The target is calmodulin: MDEHTTYTLNEDLMTEIREAFALCDPENSGLIDSDDLVFVLQALGYNYTEAEIYLIIEELDEDYIGKIDLRSFVHFMTKKYKVYEKKENLVTAFKVIDRDGLSAITPSKLRAIYATLGEKISDEDLDAVFHEADVDGDGVINLRDFLSAYNS

The starting design is a 72-residue minibinder: PPPPTVREFLEALYYAALFTMKVFRRRLMRQIRRRARRGPRSKAERREDAAELAALYQYYNPKLEALQALIN

Modelled complex:
């Protein structure tokens, strides 16, 4: 097993979990109201039914104090959701997009991919992608920029 | 250079969509953190922030799932 590749992508998941929890823990107390669980899960892309949320609250706030602690939430999320990508697959994807071998994803290369996806991204949104991802400000996304998006 | 296999091409589409979602998520988190630094945010305002993040996943998750199904 390539622990180096796996480790990098698992850190991104943990960061996203902590960031979502922090939305409802502005004091950084390590606690959220149990009523806020649904919003934290929504911020991670999970839409549960009211009945499902009730069961998750039962597990996480079993003493019914009305609070859920970060450690319990992280444990729940990592036990339920194991998501990681191999660095090799990301490098291969970059090379496919970068067919001319210049090690640079240009706006035209990325828009060609979006056209294939049927993605109707505006020029403004495409500019926003480059402004956010292009650390050096040279108008292209190099491999380092591409990989860093997956390991925020 | 040889053309990519069908699988390599589908994976490139998958990772391009995922890349885009993660870039937009990072920008949105920066905006949310800027709002929080301006002063205390109400519970309702924090829930709206969560909804903005949720909207990104609602848009991209179906695309990613469809591509993953084609890859498998």
């Amino acid at each position: 097993m390539d622990e180096h590749t796996t480790y990098t992508l698992n850190e991104d998941l943990m960061t996203e979990i902590r960031e979502a929890f922090a939305l409802c823990d502005p004091e950084n107390s390590g606690l959220i109201d149990s009523d806020d669980l649904v919003f934290v899960l929504q911020a991670l892309g999970y839409n549960y039914t009211e009945a499902e949320i009730y069961l998750i609250i039962e597990e996480l706030d079993e003493d019914y104090i009305g609070k859920i602690d970060l450690r319990s939430f992280v444990h729940f999320m990592t036990k339920k959701y194991k998501v990681y990508e191999k660095k090799e697959n990301l490098v291969t994807a970059f090379k496919v997009i970068d067919r001319d071998g210049l090690s640079a994803i240009t706006p035209s290369k990325l828009r060609a991919i979006y056209a294939t996806l049927g993605e109707k991204i505006s020029d403004e949104d495409l500019d926003a992608v480059f402004h956010e991802a292009d650390v050096d400000g040279d108008g292209v996304i190099n491999l380092r920029d591409f990989l860093s998006a997956y390991n925020s | 250079p040889p053309p990519p296999t069908v699988r390599e091409f589908l994976e490139a589409l998958y990772y391009a969509a995922l890349f885009t979602m993660k870039v937009f998520r990072r920008r949105l988190m920066r905006q949310i953190r800027r709002r929080a630094r301006r002063g205390p945010r109400s519970k309702a305002e924090r829930r709206e922030d969560a909804a903005e993040l949720a909207a990104l996943y609602q848009y991209y998750n179906p695309k990613l799932e469809a591509l993953q199904a084609l890859i498998n």

The site spans both lobes of calmodulin. The binder's first helix lays Y15 and F19 against a largely hydrophobic surface that includes target L90, F146 and Y150. Its second helix reaches target L23, F39 and Q42 in the other lobe, and acidic target residues border both patches. Every structure and effect described here is a prediction, with no binding measurements involved.

## Mutant 1: R25S

Binder R25, in the first helix, rests against target E16 and forms a salt bridge with E19. With serine there, computed binding is about the same, and the starting design remains the current lead. S25 only grazes target A51, and the binder shifts, bringing its M29 against target E50, A51 and Y54. These contacts may offset the lost charge pairing.

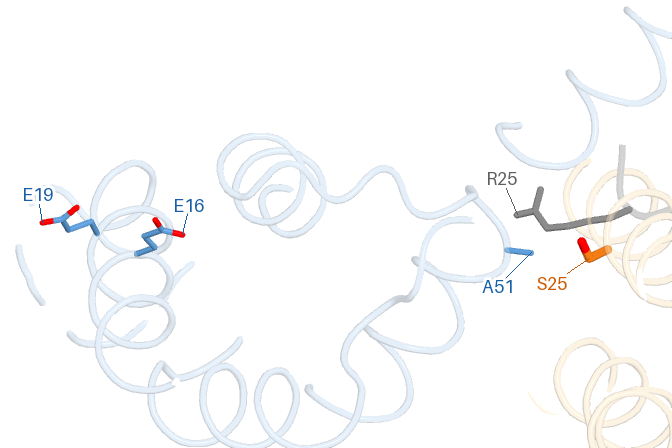
R25S near target E16, E19 and A51, with the old side chain in gray, the new one in orange and target residues in blue. Here and below, any dashes link polar atoms that lie close in one sampled model; the description keeps to bonds found in a majority of the models.

## Mutant 2: P1W, F9L, M29H

Binder P1 has no steady partner, while first-helix F9 and M29 touch target T116 and E19, respectively. The mutant is predicted to bind far worse. W1 hydrogen-bonds to the backbone of target R99 and H29 stays on E19, but L9 loses T116. That lost packing may contribute, though no substitution is tested alone.

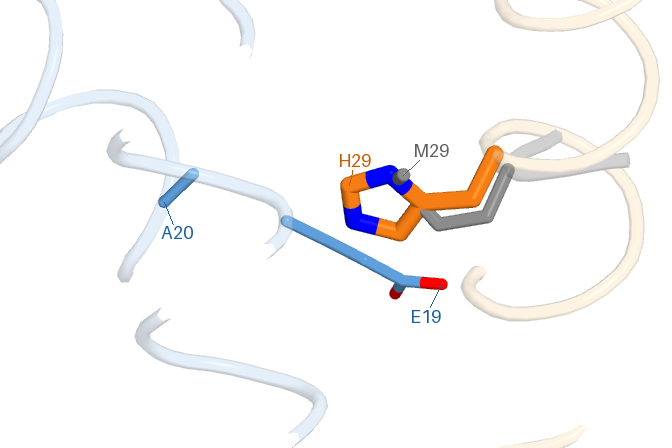
M29H beside target E19 and A20.

## Mutant 3: K22H, D49F, Y60F

Binder K22 forms salt bridges with target D12 and E16 and touches Y150. In the second helix, D49 and Y60 just brush target L23 and E119. The calculation strongly disfavors this combination. H22 keeps neither salt bridge, and neither phenylalanine finds a steady partner. Trading lysine for a mostly neutral histidine near acidic residues is one possible cause.

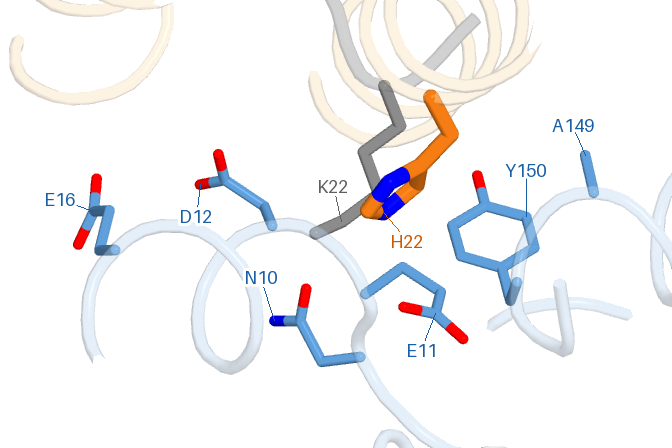
K22H with target residues including D12, E16 and Y150.

## Mutant 4: A54G

Binder A54, in the second helix, sits against target Q42. Glycine is favored by the calculation, and this mutant becomes the current lead. G54 makes only glancing contact with target Q42 and A43, while binder L53 gains target L23. Removing the methyl group may let the helix settle more comfortably.

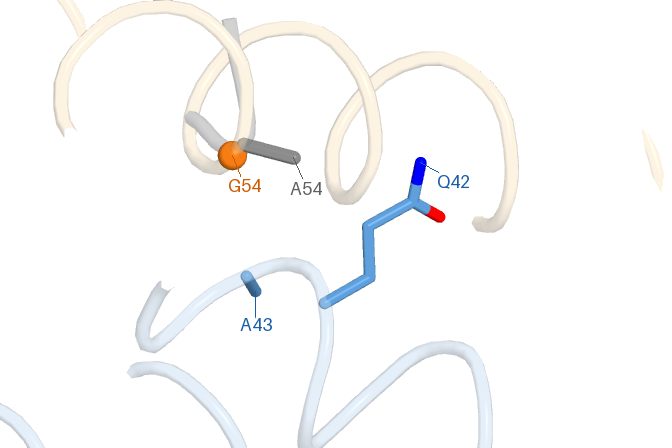
A54G next to target Q42 and A43.

## Mutant 5: K22R, R33Q, Y57R

Binder K22 pairs with target D12 and E16, and binder R33 with E19. Second-helix Y57 hydrogen-bonds to target E16 and lies over A43, L44 and G45. Computed binding goes down. R22 keeps only the D12 salt bridge, Q33 loses its partner, and R57 pairs with E16 but leaves A43. Any of the three could contribute.

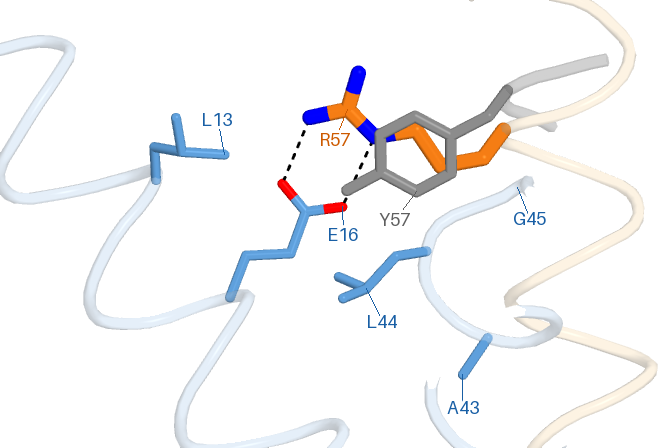
Y57R, one of three substitutions, near target E16, A43, L44 and G45.

## Mutant 6: Y57R

Here the only residue replaced is binder Y57, with its contacts to target E16 and A43 through G45. The modelled interface deteriorates. R57 forms a salt bridge with target E16, but binder K22 loses its own, and the A43 contact disappears. An added charge pair apparently cannot make up for the ring's packing.

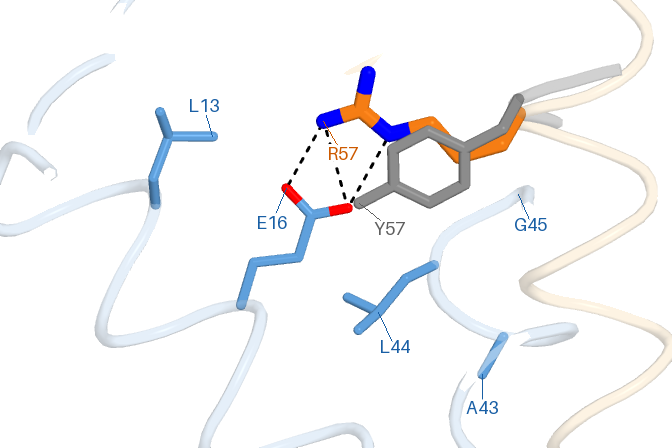
Y57R among target L13, E16, A43, L44 and G45.

## Mutant 7: A16G, A17L, V23T

In the first helix, A16 lightly touches target I97, I113 and Y150, A17 grazes L117, and V23 sits on V129 and E132. Computed binding hardly moves, so the current lead stands. L17 packs against target Y114 and L117, T23 keeps valine's partners, and G16 makes only faint contacts. Binder L13 and F19 each lose some packing, so gains and losses may cancel.

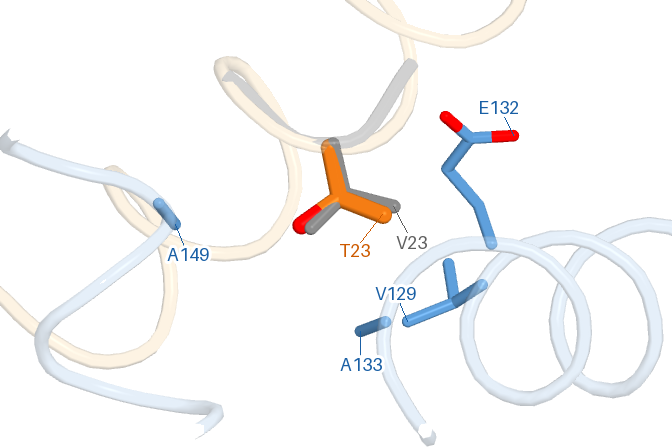
V23T with target V129, E132, A133 and A149.

## Mutant 8: Y57M

Methionine replaces binder Y57, whose ring covers target A43, L44 and G45. This mutant is predicted to bind worse. M57 holds on to G45 alone and lacks the hydrogen bond to target E16. A flexible hydrophobic chain seems a poor stand-in for a flat ring.

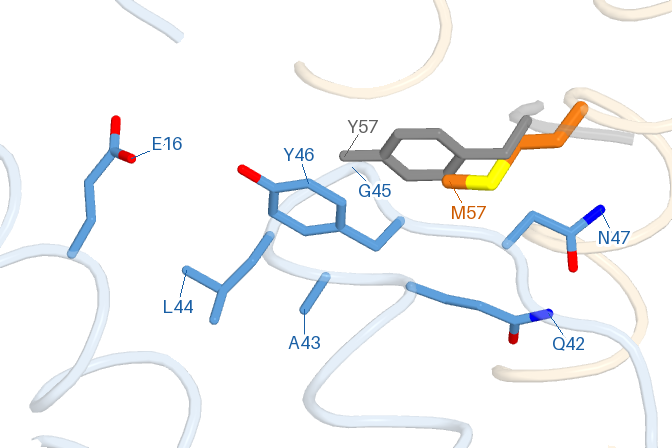
Y57M near target E16 and the stretch from Q42 to N47.

## Mutant 9: Y57F

This substitution removes just the hydroxyl of binder Y57, its link to target E16. The calculation shows no clear preference, and the current lead keeps tyrosine. F57 still lies on target L44 and G45. Taken with arginine and methionine, this suggests that the aromatic ring matters more than the hydrogen bond.

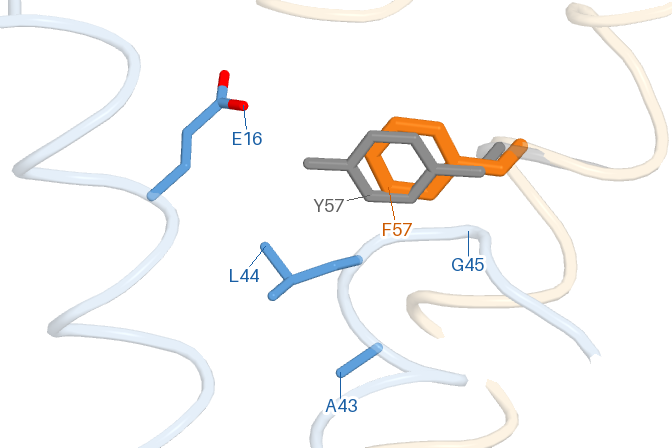
Y57F beside target E16, A43, L44 and G45.

## Mutant 10: A17L, R33K, R41L

Binder A17 grazes target L117, R33 pairs with target E19, and R41, in the loop between the helices, has no steady partner. Computed binding goes up, and all three substitutions join A54G in the current lead. L17 packs against target Y114 and L117, K33 preserves the salt bridge, and L41 reaches target L23 and F39. Extra hydrophobic contact with both lobes is a plausible reason, but no single substitution can take the credit.

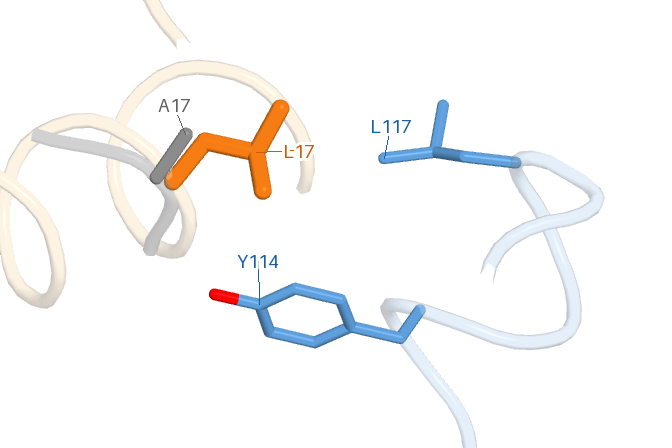
A17L next to target Y114 and L117.

## Mutant 11: A50S

Binder A50, in the second helix, rests on target F39. The modelled interface improves with serine, which is carried into the current lead. S50 keeps the F39 contact and adds hydrogen bonding with target Q42, including through backbone. Serine probably suits this spot because it offers a polar group with little extra bulk.

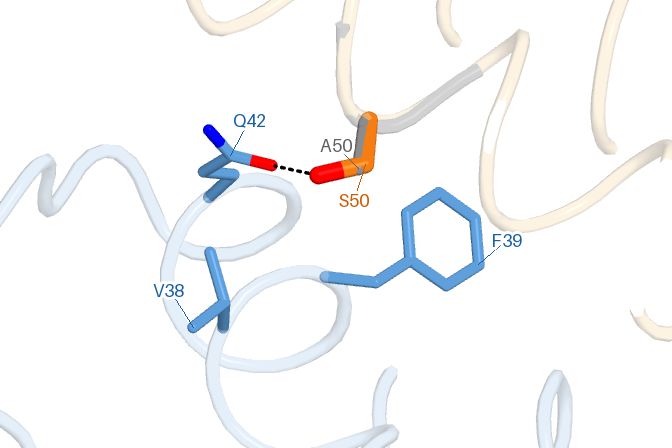
A50S with target V38, F39 and Q42.

## Mutant 12: E8K

Binder E8, early in the first helix, only skims target V96. Reversing its charge leaves computed binding about level, and the substitution is not kept. K8 merely brushes target T92 and V96, so charge probably counts for little at this edge.

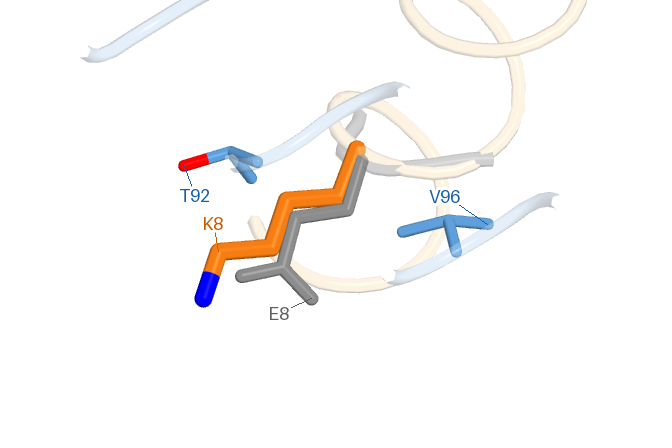
E8K near target T92 and V96.

## Mutant 13: P3W

Binder P3 lies in the N-terminal loop, without lasting target contact. The mutant is predicted to bind about as well as the current lead, which stays in place. W3 leans on target R99, but a contact from a potentially mobile tail may add little.

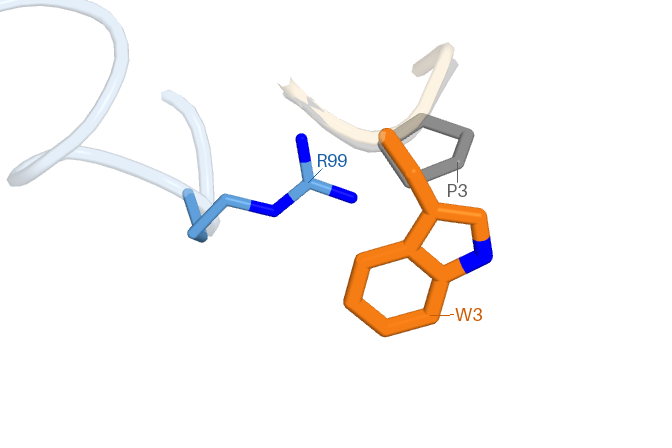
P3W beside target R99.

## Mutant 14: S50F

Binder S50 touches target F39 and hydrogen-bonds with Q42. Phenylalanine is disfavored by the calculation. F50 still contacts target F39, but the hydrogen bonds vanish, and binder I32 and L41 both lose their hold on F39. The large ring likely crowds out its neighbors.

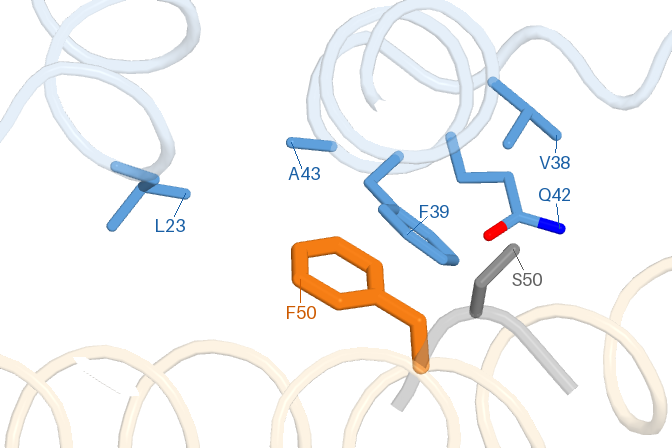
S50F among target L23, V38, F39, Q42 and A43.

## Mutant 15: L17R

Binder L17 packs against target Y114 and L117. With arginine, computed binding is essentially unchanged, and the current lead retains leucine. R17 forms a salt bridge with target E119, while binder Y59 and Y60 lose their hydrogen bonds to E119 and Y114. It looks like an even trade.

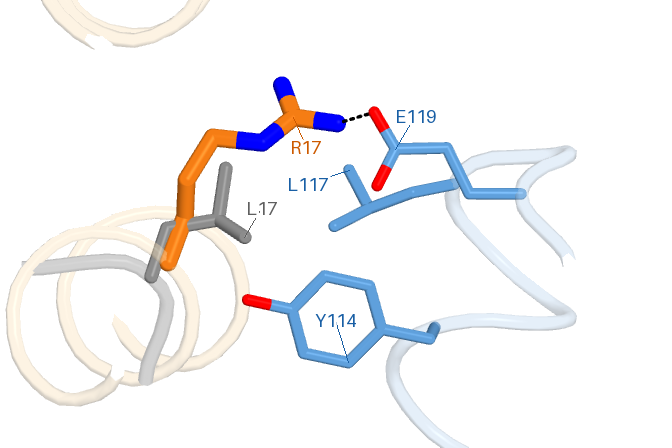
L17R with target Y114, L117 and E119.

## Mutant 16: Y57F

In the current lead, binder Y57 now hydrogen-bonds to the backbone of target Q42 and lies against Q42, G45 and N47. Phenylalanine is neither favored nor disfavored, so tyrosine stays. F57 keeps the same packing partners without the hydrogen bond, again pointing to the ring as the useful part.

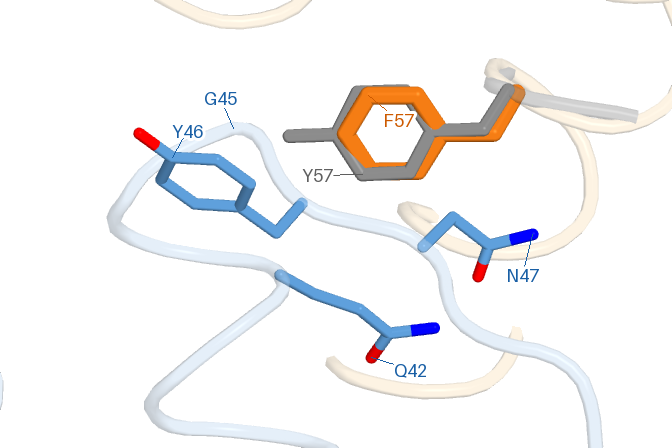
Y57F near target Q42, G45, Y46 and N47.

## What calmodulin wants from a binder

The best design overall is mutant 11, which carries A17L, R33K, R41L, A50S and A54G and is predicted to bind far better than the start.

Its sequence is: PPPPTVREFLEALYYALLFTMKVFRRRLMRQIKRRARRGPLSKAERREDSAELGALYQYYNPKLEALQALIN

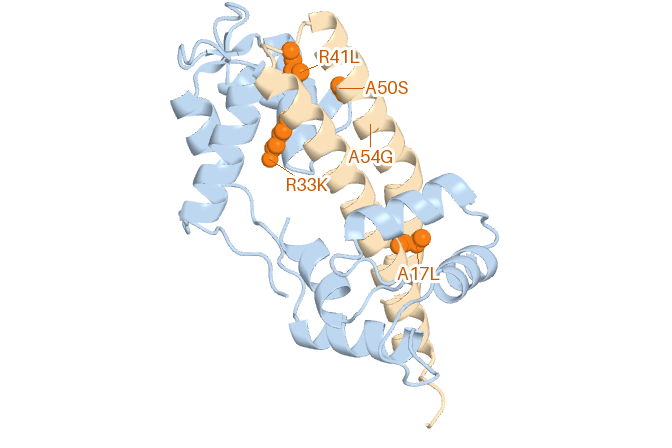
The final complex, with the target in pale blue, the binder in pale orange and side chains that differ from the start as orange spheres.

The predictions favor a hydrophobic face on the binder's first helix. Y15 lies against target L90, A93 and Y150, F19 against I141 and F146, and V23 and F24 against V129, although these aromatic residues are never varied. Binder position 17 accepts either leucine for packing or arginine for a salt bridge. Around the rim, basic side chains meet acidic ones: binder R26 and R30 pair with target E132, K33 with E19, K43 and R46 with D36, and K63 with E119.

Near target F39 and Q42, the calculation prefers small binder residues, with serine at 50 and glycine at 54, alongside an aromatic ring at 57. Leucine at binder position 41 adds packing on F39, though it is favored only as part of a combination.

The predictions argue against a bulky ring at binder position 50 and against arginine or methionine at 57. Replacing binder F9 or K22 also calls for caution, with the caveat that each is changed only together with other residues.